Designing a minibinder for a Paenibacillus DUF309 protein

An isoleucine in a loop just past a helix marks this site on a DUF309 domain-containing protein from Paenibacillus. Around it lie leucines, histidines and several glutamates.

Target sequence: MGTDHAYDERFVHFVVLFNVDEDYFECHEVMEELWLEEGRNVLYQGLLQAAVGLHHFRNDNFSGAVKLFTQAENKLVHYPDELMGLDLKQLRADIGQSLAPLRAWQERGAASSGEAPPAFAPFRLVVLDVRLRELAKALAEIPFEIRLHGED

Starting binder, a helical protein of 84 residues: LRRYMLRSIRRYAAAGYSLEFLSQLIELFEYIIERIERRRARREGGRGFSREEVRRYFEAQDFAFTAAELELIAREIEEYYRRQ

A model of the two together, with the target as the first chain:
Amino acid sequence: MGTDHAYDERFVHFVVLFNVDEDYFECHEVMEELWLEEGRNVLYQGLLQAAVGLHHFRNDNFSGAVKLFTQAENKLVHYPDELMGLDLKQLRADIGQSLAPLRAWQERGAASSGEAPPAFAPFRLVVLDVRLRELAKALAEIPFEIRLHGED
Amino acid sequence: LRRYMLRSIRRYAAAGYSLEFLSQLIELFEYIIERIERRRARREGGRGFSREEVRRYFEAQDFAFTAAELELIAREIEEYYRRQ
């Protein structure tokens, strides 16, 4: 258990948006605020790009998904397997598992030939730190619409 | 919203969570309230952001994005505001 971990509220919010709500656009909004205020931390940019990759994938922007996943992978490769309470090794593996079939499908020219793209398969951030996990759980227990708008 | 948050805080306190955890949870909930109020104030302020304003904002931030990527991001943000 990590003692004295004081996670930025935006980071905890990002985890919930990513893992529970699958609202990847809001993930971008929240993490960008954090990234800009924290000196353009490359780790945060990598996490942001993973979320944007999922957003593009879900919305059938496959070239955008390939680009953003590639950029996220390139940034995250430089970090330890565990960082900021997250399993980054698993995150890198999950990005690769989504990226590889998309890249292959794109390289075959499969969109032009009418071949079906890979199905959208979201992945989640694996939270290792107990404090981060508990805060994220507590936030997620409030219904998404209430967390987003303040009313239901 | 506040009713859900108070209920949550009371539940964690009753379960014996530390004052440090409860403090962090309260700060998290205050952040959510502030974020909702900022979104509400922005809507009441009368306008969203144009694609050009979004693009200029991100260009000023010196991201390692190409012009095409910035255009894509700007489009996504425009869509988000239409959804609100």

Every structure and every change in binding here is a computational prediction, unconfirmed by measurement. Each step mutates the working design, the best binder so far.

Problem 1. F21->L + R38->Q: keep or toss, going by predicted binding?

Solution. Toss; predicted binding is far worse. In the binder's second helix, F21 lies against target R131, E134 and L135, and R38 forms a salt bridge with target E33. The variant has no reliable placement. Losing the broad ring, the charge or both could be responsible.

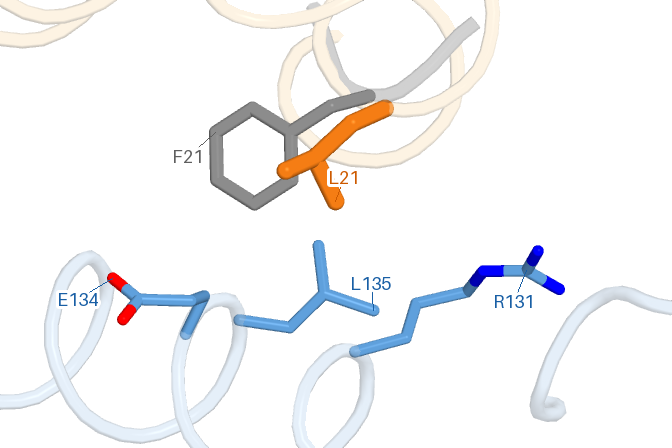
F21->L beside target R131, E134 and L135, with the old side chain gray, the new one orange and target residues blue. Each close-up shows one of several predicted models, with close polar atoms joined by dashes; the text counts only contacts that most of the models share.

Problem 2. Is Y4->R + S8->I predicted to weaken or strengthen association with the target?

Solution. It strengthens it greatly in the model, and becomes the working design. In the first helix, Y4 rests on target I142, P143 and I146; arginine keeps I142 and adds a salt bridge to target E151. S8 only grazes target A138, whereas isoleucine reaches target E141 and I142. Charge pairing and extra nonpolar contact may both contribute.

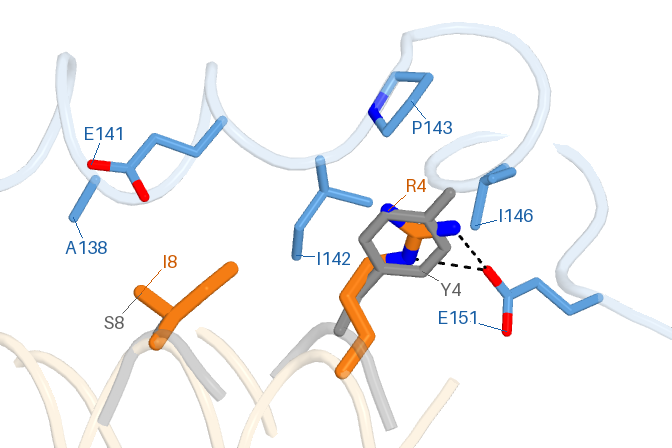
Y4->R + S8->I with target A138, E141, I142 and E151.

Problem 3. In the model, does R40->Q + F58->S tighten or loosen the complex?

Solution. Neither; the modelled complex is about as tight, so the working design stays. Second-helix R40 hydrogen-bonds to the backbone of target H149 and pairs with target D152, while glutamine merely brushes H149. Third-helix F58 touches target H28, and serine does not. These contacts appear dispensable here.

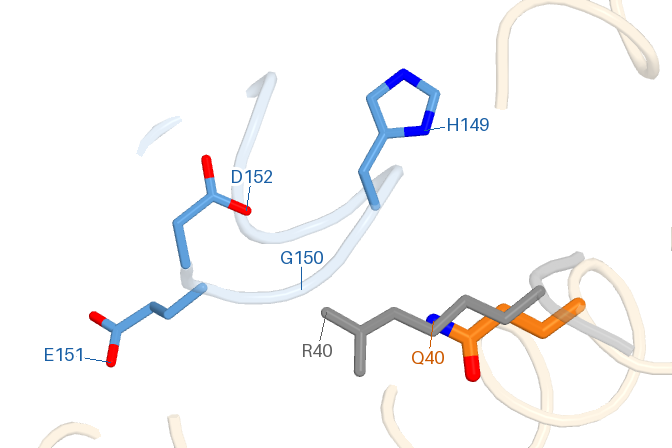
R40->Q near target H149 and D152.

Problem 4. Estimate whether E20->A + Y80->H improves, impairs or maintains binding.

Solution. It likely maintains it, and is not adopted. Alanine removes the second helix's salt bridge from E20 to target R131, while fourth-helix position 80 makes no lasting contact either way. New hydrogen bonds, from binder Q24 to the target Y7 backbone and binder R43 to target H149, may compensate.

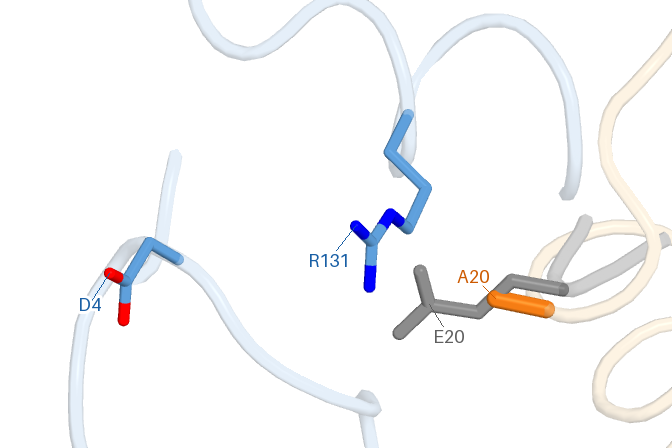
E20->A near target D4 and R131.

Problem 5. Is F29->I + Q84->Y a predicted improvement over the working design?

Solution. No, it is a large step backward. Second-helix F29 sits against target L139 and I142, and the variant cannot be placed with confidence. Since terminal Q84 has no steady contact, the likelier cause is that the smaller, branched isoleucine cannot replace the ring.

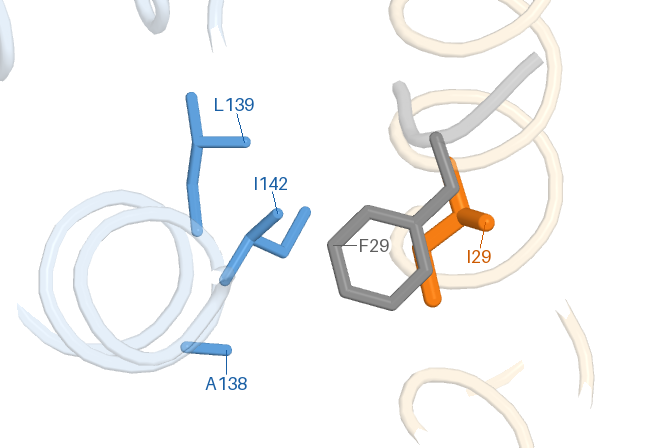
F29->I beside target A138, L139 and I142.

Problem 6. Would R35->L + F65->M be expected to help or hurt the interaction?

Solution. Hurt, and badly. Second-helix R35 bridges target E26 and E33. Leucine cannot pair with these acids, and meets target F25 in a different pose. Fourth-helix position 65 stays off the target, so the lost charge is the main suspect.

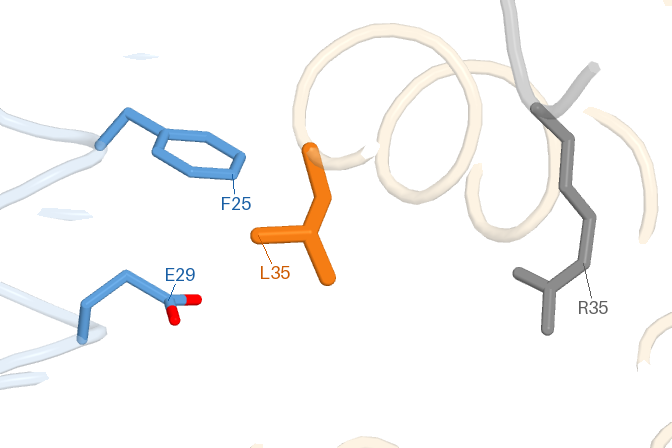
R35->L near target F25 and E29, with the old binder laid onto the new pose.

Problem 7. I32->E + Y57->F: keep or toss, by the prediction?

Solution. Toss; modelled binding worsens sharply. Second-helix I32 contacts target H13 and L139. Glutamate keeps both and hydrogen-bonds to H13, but placing a charge against leucine is probably costly. Third-helix position 57 loses touch with target E32, and binder L1 and R4 release target E151.

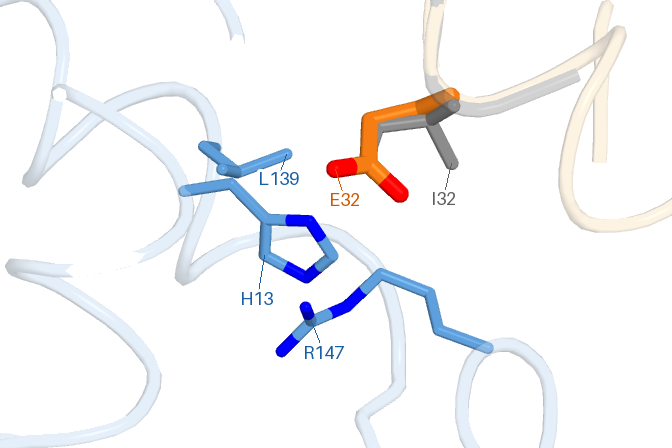
I32->E among target H13, L139 and R147.

Problem 8. Does R4->Y + E27->R weaken or strengthen the computed association?

Solution. It weakens it in the model. The restored tyrosine contacts target I142, P143 and the E141 backbone, but gives up the E151 salt bridge. In the second helix, R27 turns repulsion from target E9 into a salt bridge, while binder R40 loses target D152. An attractive new charge pair does not guarantee a net gain.

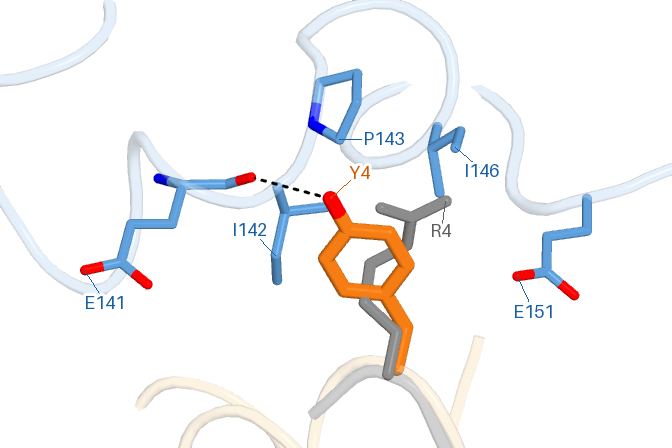
R4->Y with target E141, I142, P143 and E151.

Problem 9. Does L1->I + F63->K tighten or loosen the modelled complex?

Solution. Neither, so the working design stands. The binder's first residue trades target I142 and E151 for I146 and G150, and loop position 63 leaves target Q49 and L68. The salt bridges of binder R4 and R40 also vanish, suggesting that neither is essential.

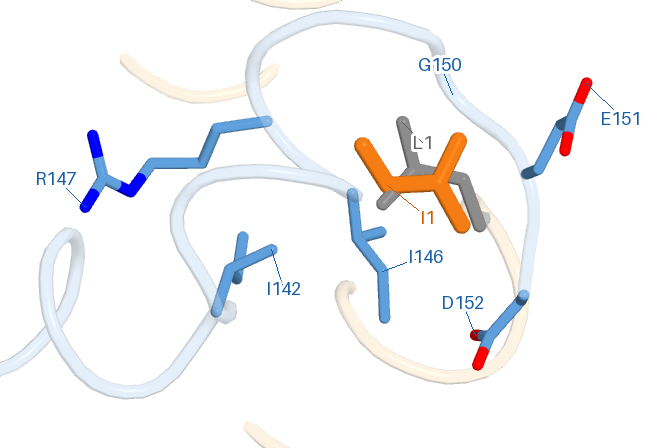
L1->I near target I142, I146, G150 and E151.

Problem 10. Estimate the effect of R40->M + T66->V on binding.

Solution. It likely impairs it severely. Methionine loses the arginine's bonds to target H149 and D152, and the pose shifts. Fourth-helix position 66 has no steady contact before or after. Glutamate-like polarity is absent from methionine, but glutamine loses the same bonds harmlessly in step 3, so contacts alone do not explain the drop.

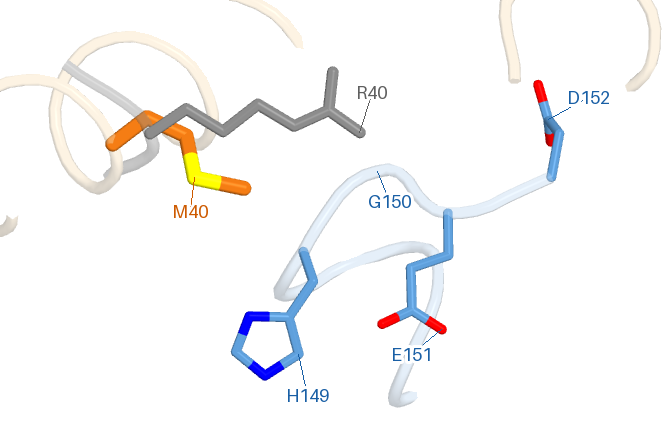
R40->M near target H149 and D152.

Problem 11. Does R4->Q + R40->H improve on the working design's predicted binding?

Solution. No, it falls far behind. The arginines reach target I142, E151, H149 and D152, whereas neither replacement holds any steady contact. The binder shifts, and its L28 leaves target L135. Removing both positive charges beside the target's acidic tail may be too much.

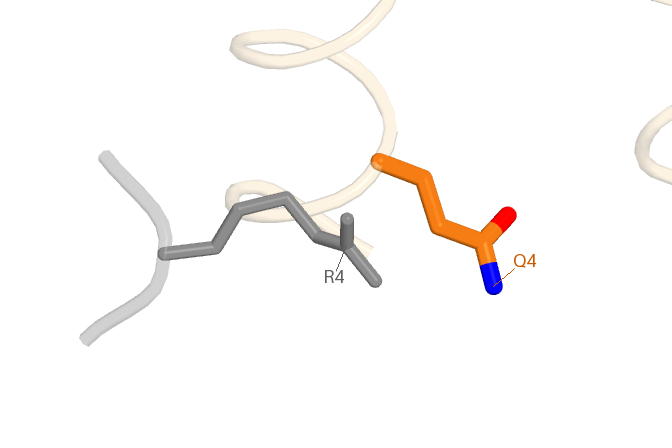
R4->Q, with the old binder laid onto the new pose and no target residue close enough to draw.

Problem 12. Should E27->F + Y57->W help or hurt, according to the model?

Solution. Hurt, by a wide margin. The binder takes a different pose: position 27 leaves target E9 for H56, N61 and G64, and position 57 moves from target E32 to H28. The larger rings may favor a poorer arrangement, despite removing the repulsion from E9.

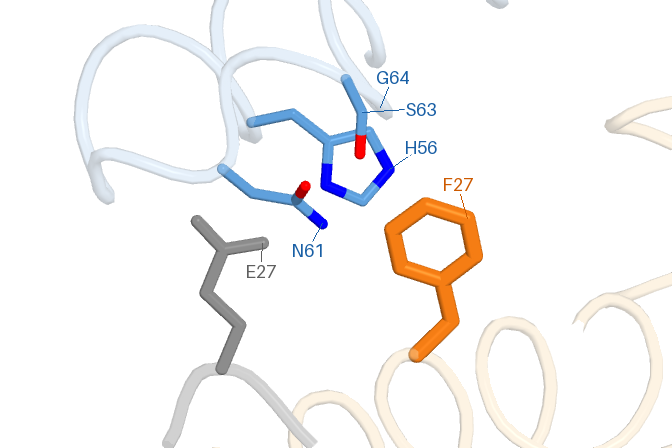
E27->F near target H56, N61 and G64, with the old binder laid onto the new pose.

Problem 13. L28->T + Y57->D: keep or toss on computed binding?

Solution. Toss; predicted binding worsens. Second-helix L28 nestles among target E9, V12, L135 and L139. The shorter, more polar threonine reaches only L139, probably leaving this patch underfilled. Aspartate at 57 also loses target E32, so the blame may be shared.

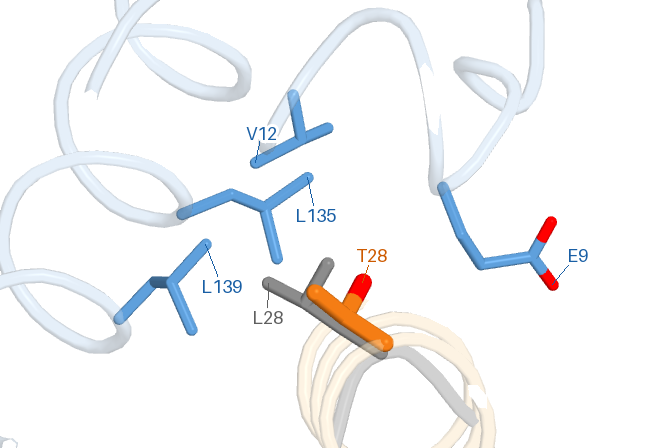
L28->T among target E9, V12, L135 and L139.

Problem 14. Is R39->V + Y80->I expected to weaken or strengthen association?

Solution. It is expected to weaken it greatly. Second-helix R39 pairs with target E26 and leans on L148, and the variant finds no dependable pose. Y80 has no steady target contact, which points toward valine's lack of charge and reach.

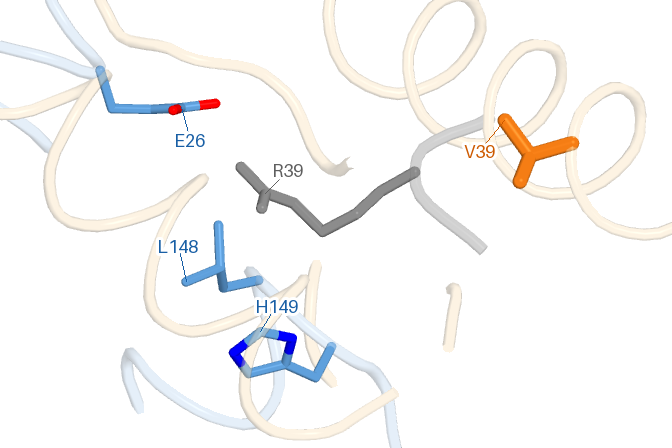
R39->V near target E26, L148 and H149, with the variant laid onto the earlier design's pose.

Problem 15. In the model, does I32->L + F49->V tighten or loosen the complex?

Solution. It tightens the modelled complex and becomes the working design. Position 32 stays nonpolar but moves from target H13 and L139 to R147 as the pose shifts. Loop position 49 remains off the target. Binder R51 gains a salt bridge to target E9, while binder I36 and R39 lose contact with target H149 and L148, respectively. The new seating may explain the gain, but neither mutation can be credited alone.

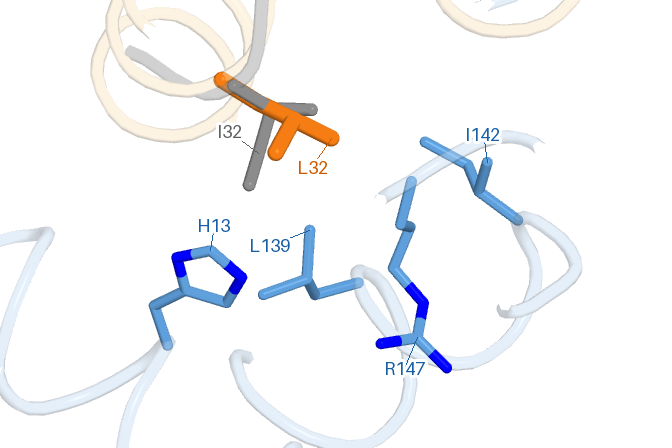
I32->L among target H13, L139 and R147.

Problem 16. Estimate whether M5->Q + A15->G improves, impairs or maintains binding.

Solution. It likely impairs it. First-helix M5 presses against target I142, which polar glutamine only skims. Position 15 makes no steady contact, though glycine may destabilize that helix. Binder R51 also loses target E9, while the H149 and L148 contacts return.

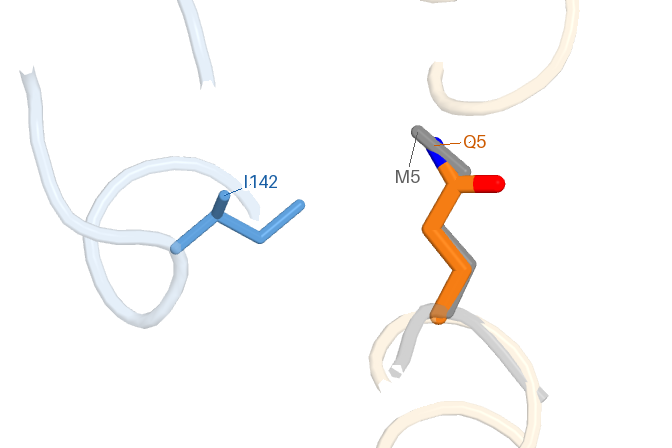
M5->Q beside target I142.

Problem 17. Is R35->Y + G45->L an improvement in predicted binding?

Solution. No, it is a major setback. R35 pairs with target E26 and E33 and touches V30; tyrosine instead meets target F25 in a shifted pose, and binder I8 leaves target I142. Loop position 45 stays off the target. As with leucine in step 6, the missing positive charge is a plausible cause.

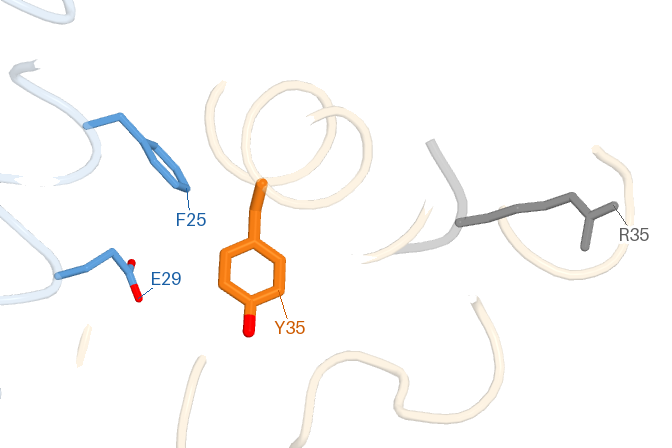
R35->Y near target F25 and E29, with the old binder laid onto the new pose.

The best design carries Y4->R + S8->I + I32->L + F49->V. It is predicted to bind far better than the start, with a confidently modelled interface.

Final sequence: LRRRMLRIIRRYAAAGYSLEFLSQLIELFEYLIERIERRRARREGGRGVSREEVRRYFEAQDFAFTAAELELIAREIEEYYRRQ

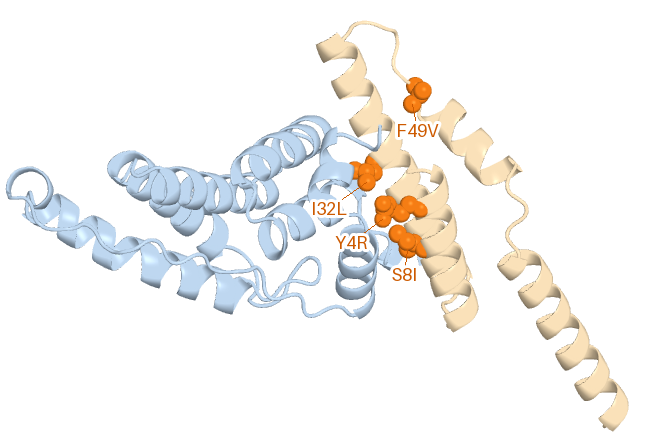
The final complex, with the target pale blue, the binder pale orange and side chains that differ from the start as orange spheres.

The predictions favor generous nonpolar cover for target L135, L139 and I142: methionine at binder position 5, isoleucine at 8, phenylalanine at 21 and 29, and leucine at 28, with another leucine at 32 against target R147. They also favor long, positive side chains, with binder R35, R38 and R39 facing target E26 and E33, and R4 near target E151. Binder positions 1, 20 and 40 tolerate some substitutions, although 40 is unpredictable.

Because the mutations come in pairs, each preference is an inference. The models argue against shrinking the central nonpolar residues or making them polar, putting an acid at 32, and removing the positive charges that face target E26 and E33.